A surface rich in serine and threonine poses a chemical problem for an antibody: its small hydroxyl groups and exposed backbone already hydrogen bond with water, and a binder must replace the bonds it displaces. The site on this gp53-like domain-containing protein from Bacteroides is such a surface, with aromatic and charged residues scattered across its strands and loops. All structures and binding effects here are computational estimates, and only experiments could confirm them.

Target sequence: MIHSFSYCLYKISSLGTTYAKSDFSNVGTKSLGQNGYYKFPDGLLIQWGKKTSGTYSGTIYFPSSFYDTNYSLHLTCNNGNTGNDSSWIANYTSVSSSSFGYNNKYQQAANAGSNTASFYWFAIGRWK

Starting antibody Fv: VH: EVKLLESGPGLVAPSESLSITCTISGFPLKYNDISWIRQPPGKGLEWLGVILASGNTDFNSLFKSRLSITRDNSKSQVFLEMDSLQTDDTAMYYCAKIYSGPSMDYWGQGTSVTVSS VL: EIVMTQSPKFMSTSIGDRVNITCKATQNVDNYVTWYQQKPGQSPQALIFLADRRSTGVPARFTGSGSGTDFTLTINNVKSEDLADYFCLQGDDTPNTFGSGTKLEIK

Numbering is sequential along each chain. Each variant is compared with the parent, the best design so far.

## Variant 1: heavy 99 and 101

Two CDR-H3 mutations, Y to I at heavy position 99 and G to F at 101, send computed binding sharply down. In the parent, heavy Y99 lies against target S65 and bonds to it through its backbone, while heavy G101 pairs with the backbone of target F62 and P63. The variant cannot be placed reliably. Such close backbone pairing may leave no room for phenylalanine, though either mutation could be responsible.

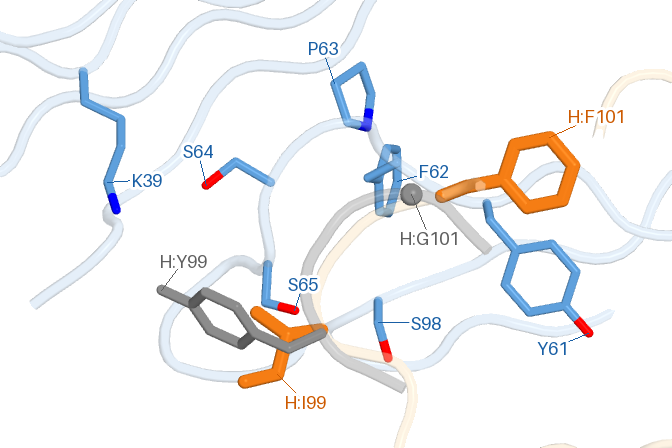
Heavy Y99I and G101F near target F62, P63 and S65, with old side chains gray, new ones orange and target residues blue. Only one of the repeated predictions is pictured each time, with dashes for its possible hydrogen bonds; a bond that most other predictions lack is treated as absent in the text.

## Variant 2: heavy 98

I to D at heavy position 98 is predicted to impair binding severely. Isoleucine rests against target Y61, and aspartate yields no dependable pose. It probably puts a poorly solvated charge where the ring favors a nonpolar neighbor.

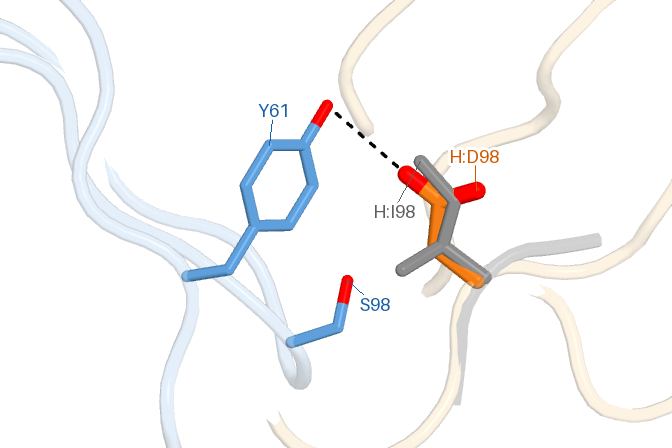
Heavy I98D beside target Y61 and S98.

## Variant 3: heavy 102

With P to G at heavy position 102, computed binding is essentially unchanged. Both residues only graze target Y61. Heavy I98 and S100 gain hydrogen bonds while heavy D33 and Y99 lose some, an apparently even exchange. The parent stays.

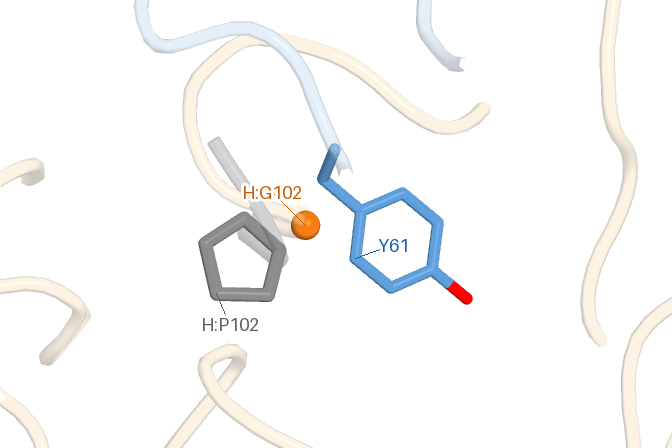
Heavy P102G beside target Y61.

## Variant 4: heavy 31, 54, 102 and light 32

This variant combines Y to F at heavy position 31, S to D at heavy 54, P to G at heavy 102 and Y to L at light 32. The modelled interface deteriorates. Heavy F31 keeps target D68 and S97 but loses T69, and light L32 gives up the tyrosine's contact with target N35. Heavy D54 gains contact with target S94, evidently too little compensation. Since heavy G102 alone is neutral, suspicion falls on the other mutations.

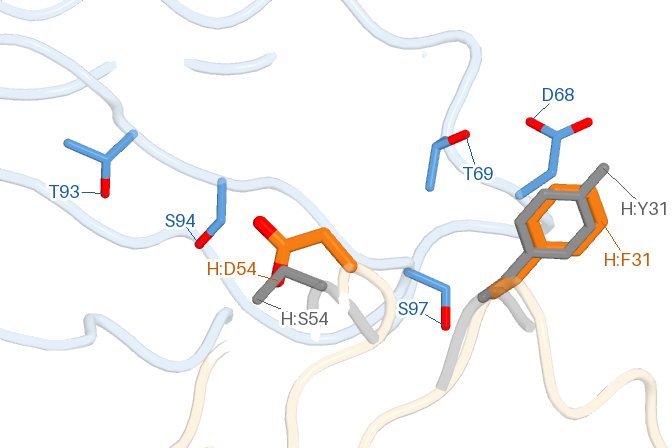
Heavy Y31F and S54D near target D68, T69, S94 and S97.

## Variant 5: light 92

D to L at light position 92, in CDR-L3, leaves computed binding about level. The salt bridge and backbone hydrogen bond to target K51 disappear, while other contacts shift, with light L50 reaching target Y37. The salt bridge seems dispensable, but the mutation is not kept.

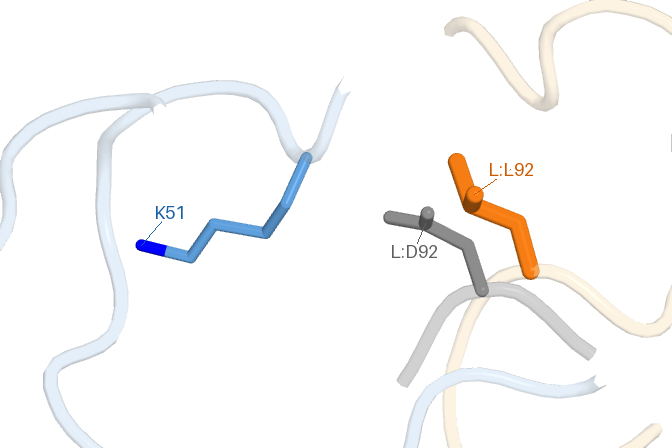
Light D92L beside target K51.

## Variant 6: heavy 31

Computed binding goes down with Y to A at heavy position 31, in CDR-H1. Tyrosine lies against target D68 and T69, and its backbone bonds to target S97. The alanine variant's placement is uncertain; a methyl group may be too short to reach T69.

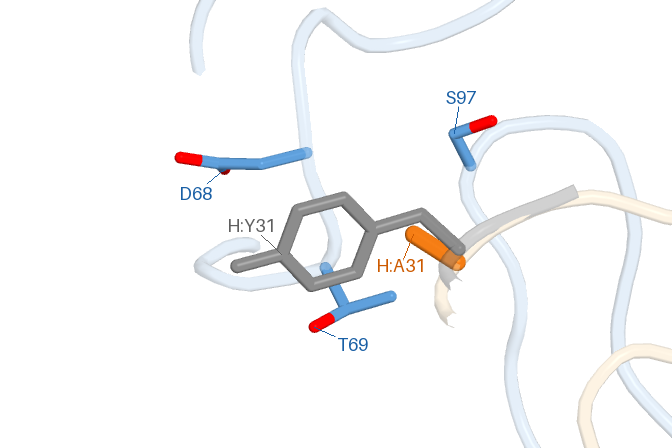
Heavy Y31A near target D68, T69 and S97.

## Variant 7: heavy 54

After S to K at heavy position 54, in CDR-H2, the modelled interface deteriorates greatly. Serine merely brushes target S94, yet lysine leaves no trustworthy pose. Lost contacts hardly explain this; the added length or positive charge may fit poorly.

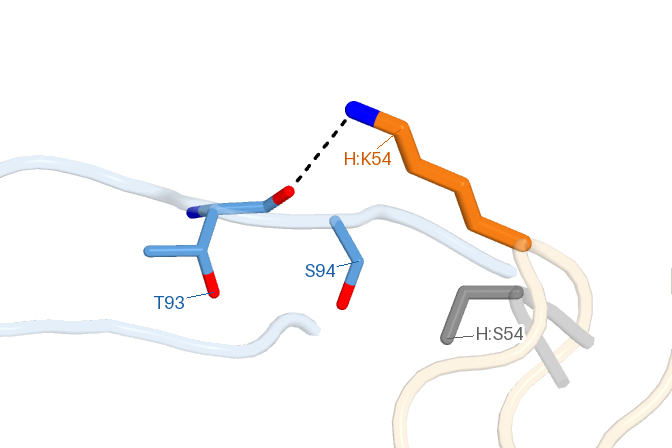
Heavy S54K beside target T93 and S94.

## Variant 8: heavy 50, 53 and light 30, 91

Together, V to S at heavy position 50, A to Y at heavy 53, D to Q at light 30 and G to L at light 91 are predicted to impair binding greatly. In the parent, heavy A53 sits against target S96, heavy V50 and light G91 skim target Y61, and light D30 skims target N35. No reliable pose emerges. Crowding by the new tyrosine or leucine is plausible, but neither is tested alone.

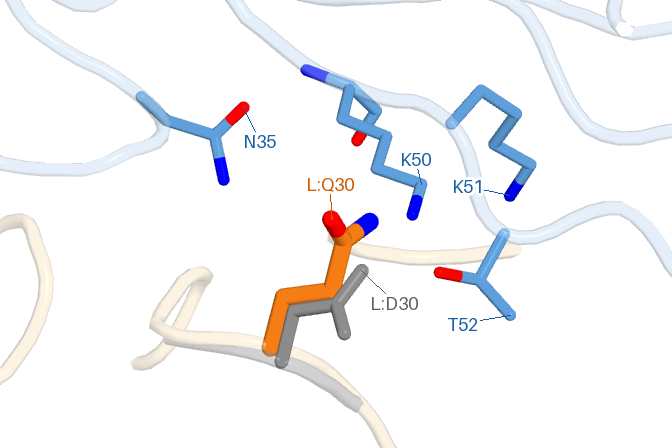
Light D30Q, with the variant laid onto the parent's pose, near target N35, K50, K51 and T52.

## Variant 9: heavy 33

D to H at heavy position 33 drives computed binding far down. The aspartate hydrogen bonds to target S96, S98 and S99, and histidine gives no settled pose. A compact carboxylate can accept bonds from clustered hydroxyls in a way that a bulkier ring probably cannot.

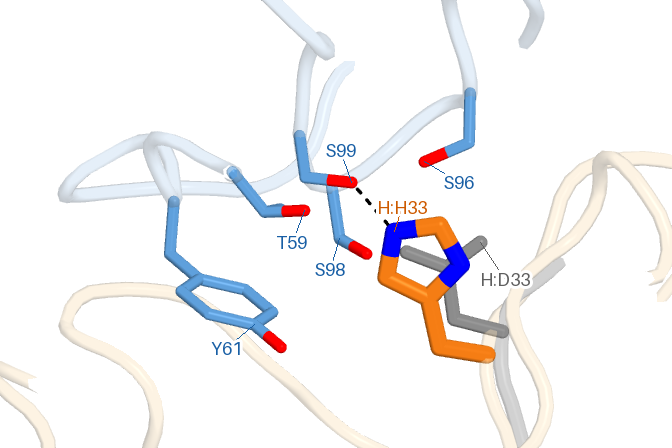
Heavy D33H near target S96, S98 and S99.

## Variant 10: heavy 100

S to V at heavy position 100 causes a large fall in computed binding. Serine has only slight contact with target F62 and P63, but the valine variant cannot be positioned with confidence. A branched, nonpolar side chain may disturb the neighboring backbone pairing.

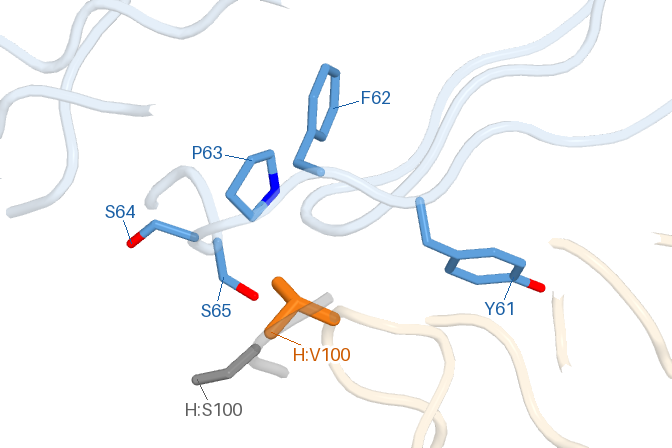
Heavy S100V near target F62, P63, S64 and S65.

## Variant 11: heavy 33, 100 and light 30, 32

Here the mutations are D to L at heavy position 33, S to R at heavy 100, D to E at light 30 and Y to F at light 32. The modelled interface deteriorates severely, with no credible pose. Leucine cannot replace the aspartate's bonds to the target serines, and arginine adds bulk near target P63. Both heavy positions are already known to be sensitive, so little can be inferred about the light mutations near target N35.

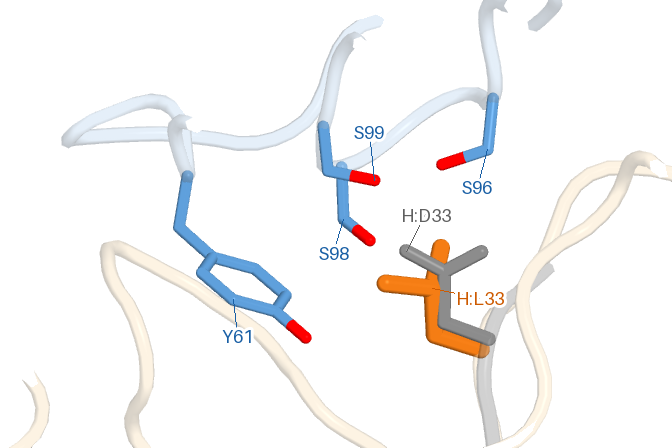
Heavy D33L, with the variant laid onto the parent's pose, near target S96, S98 and S99.

## Variant 12: heavy 52

L to F at heavy position 52 is predicted to improve binding. Leucine only grazes target T59, Y61 and S99, whereas phenylalanine settles against T59. The flat ring probably fills space that leucine leaves open. This variant becomes the parent.

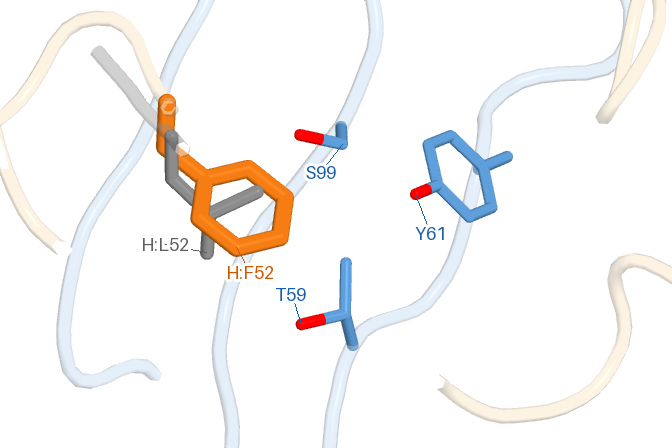
Heavy L52F near target T59, Y61 and S99.

## Variant 13: heavy 31, 99 and light 32, 94

With Y to D at heavy position 31, Y to G at heavy 99, Y to F at light 32 and T to D at light 94, computed binding goes up. Heavy D31 loses target D68 but keeps T69 and the backbone bonds to S97, so a ring is not essential there. Heavy G99 gives up the tyrosine's bonds to target K39 and S65, while heavy S100 takes over at S65 and meets target S64. Light F32 retains target N35 but loses a bond to the target Y61 backbone, and light D94 remains a faint neighbor of Y61.

Glycine may let CDR-H3 settle more favorably, but no single mutation can be credited. All four pass into the new parent.

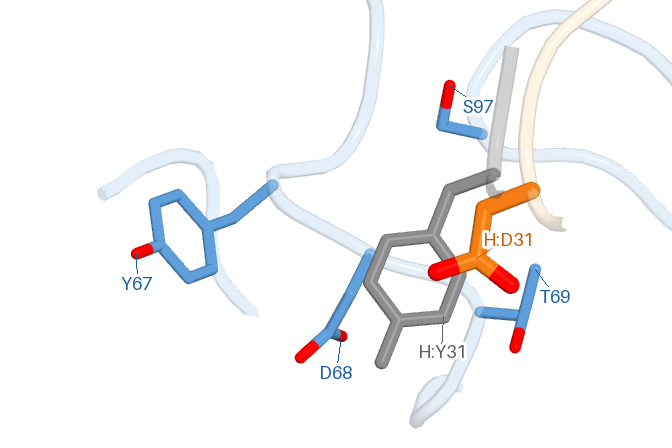
Heavy Y31D near target D68, T69 and S97.

## Variant 14: heavy 101

G to A at heavy position 101 is predicted to impair binding. The backbone bond to target F62 survives, but that to P63 is lost. Even a methyl group appears to hinder the close approach that glycine allows.

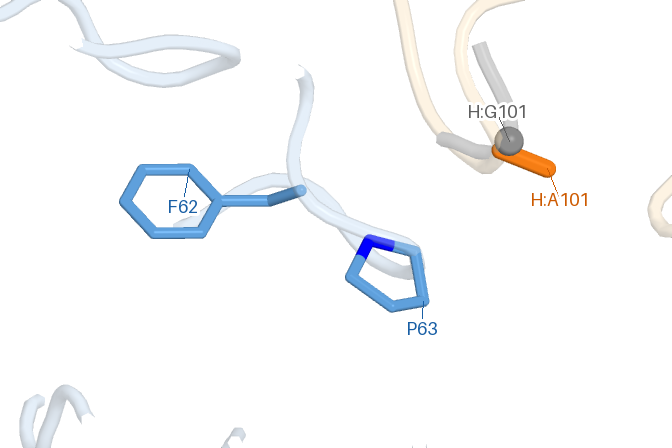
Heavy G101A beside target F62 and P63.

## Variant 15: light 53

The mutation R to Y at light position 53, in CDR-L2, brings computed binding down. Arginine bonds to the backbone of target K30, whereas tyrosine contacts and hydrogen bonds to target S31. These new contacts do not explain the decline; a flexible, positive side chain may simply suit the position better.

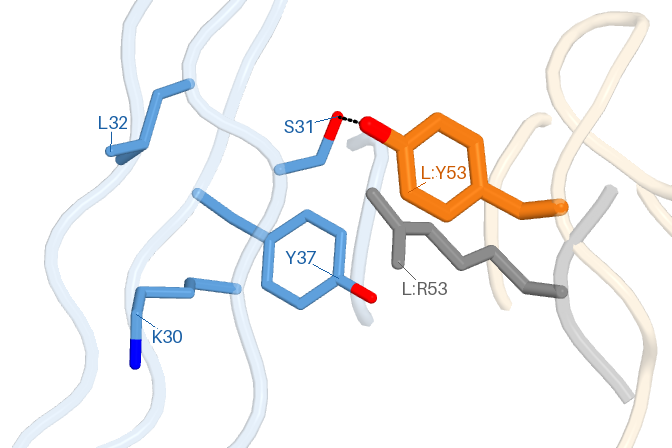
Light R53Y near target K30, S31 and Y37.

## Variant 16: heavy 52 and light 53

F to W at heavy position 52 and R to W at light 53 make the modelled interface deteriorate sharply. The parent's heavy F52 lies against target T59 and Y61, and light R53 bonds to target K30. The variant has no dependable pose, and either tryptophan could be too bulky.

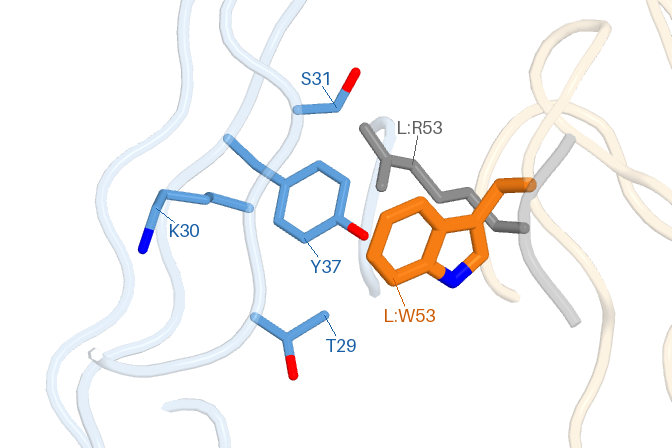
Light R53W near target K30, S31 and Y37.

## Variant 17: heavy 102 and light 53

Pairing P to G at heavy position 102 with R to K at light 53 is predicted to improve binding. Glycine loosens the contact proline now makes with target Y61. Lysine keeps the positive charge but drops the bond to target K30, only skirting K30, S31 and Y37. These contacts do not account for the gain. Heavy G102 was neutral in an earlier parent, but neither mutation is isolated in this one. Both are kept.

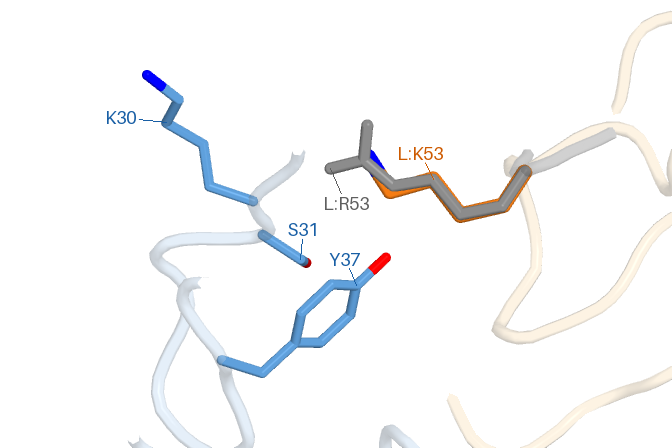
Light R53K near target K30, S31 and Y37.

## What the predictions favor

Variant 17 is the best design overall, with a confidently modelled interface and computed binding far above that of the start. It carries heavy Y31D, L52F, Y99G and P102G, and light Y32F, R53K and T94D.

Final sequence: VH: EVKLLESGPGLVAPSESLSITCTISGFPLKDNDISWIRQPPGKGLEWLGVIFASGNTDFNSLFKSRLSITRDNSKSQVFLEMDSLQTDDTAMYYCAKIGSGGSMDYWGQGTSVTVSS VL: EIVMTQSPKFMSTSIGDRVNITCKATQNVDNFVTWYQQKPGQSPQALIFLADKRSTGVPARFTGSGSGTDFTLTINNVKSEDLADYFCLQGDDDPNTFGSGTKLEIK

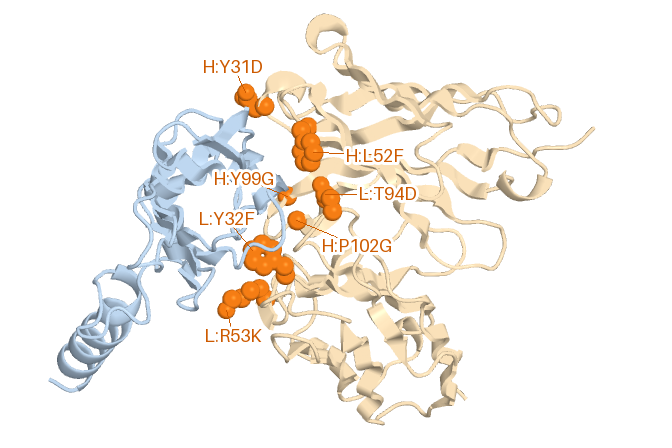
The final complex, with the target pale blue, the binder pale orange and side chains that differ from the start as orange spheres.

The predictions favor compact polar groups facing target S96 to S99: aspartate at heavy 33, supported by heavy N32 and the backbone of heavy 31. Along target F62 to S65, they favor serine at heavy 100 and glycine at heavy 101, which let the backbones meet. Target Y61 is best surrounded by nonpolar side chains, namely heavy F52 and I98 and light F32, with light D94 supplying a hydrogen bond in the final model. Light L50 covers target Y37 and P63, and light 53 fares better with lysine or arginine than with a ring.

The changes to avoid are a charge at heavy 98, loss of the carboxylate at heavy 33, larger side chains at heavy 100 or 101, alanine at heavy 31 and lysine at heavy 54.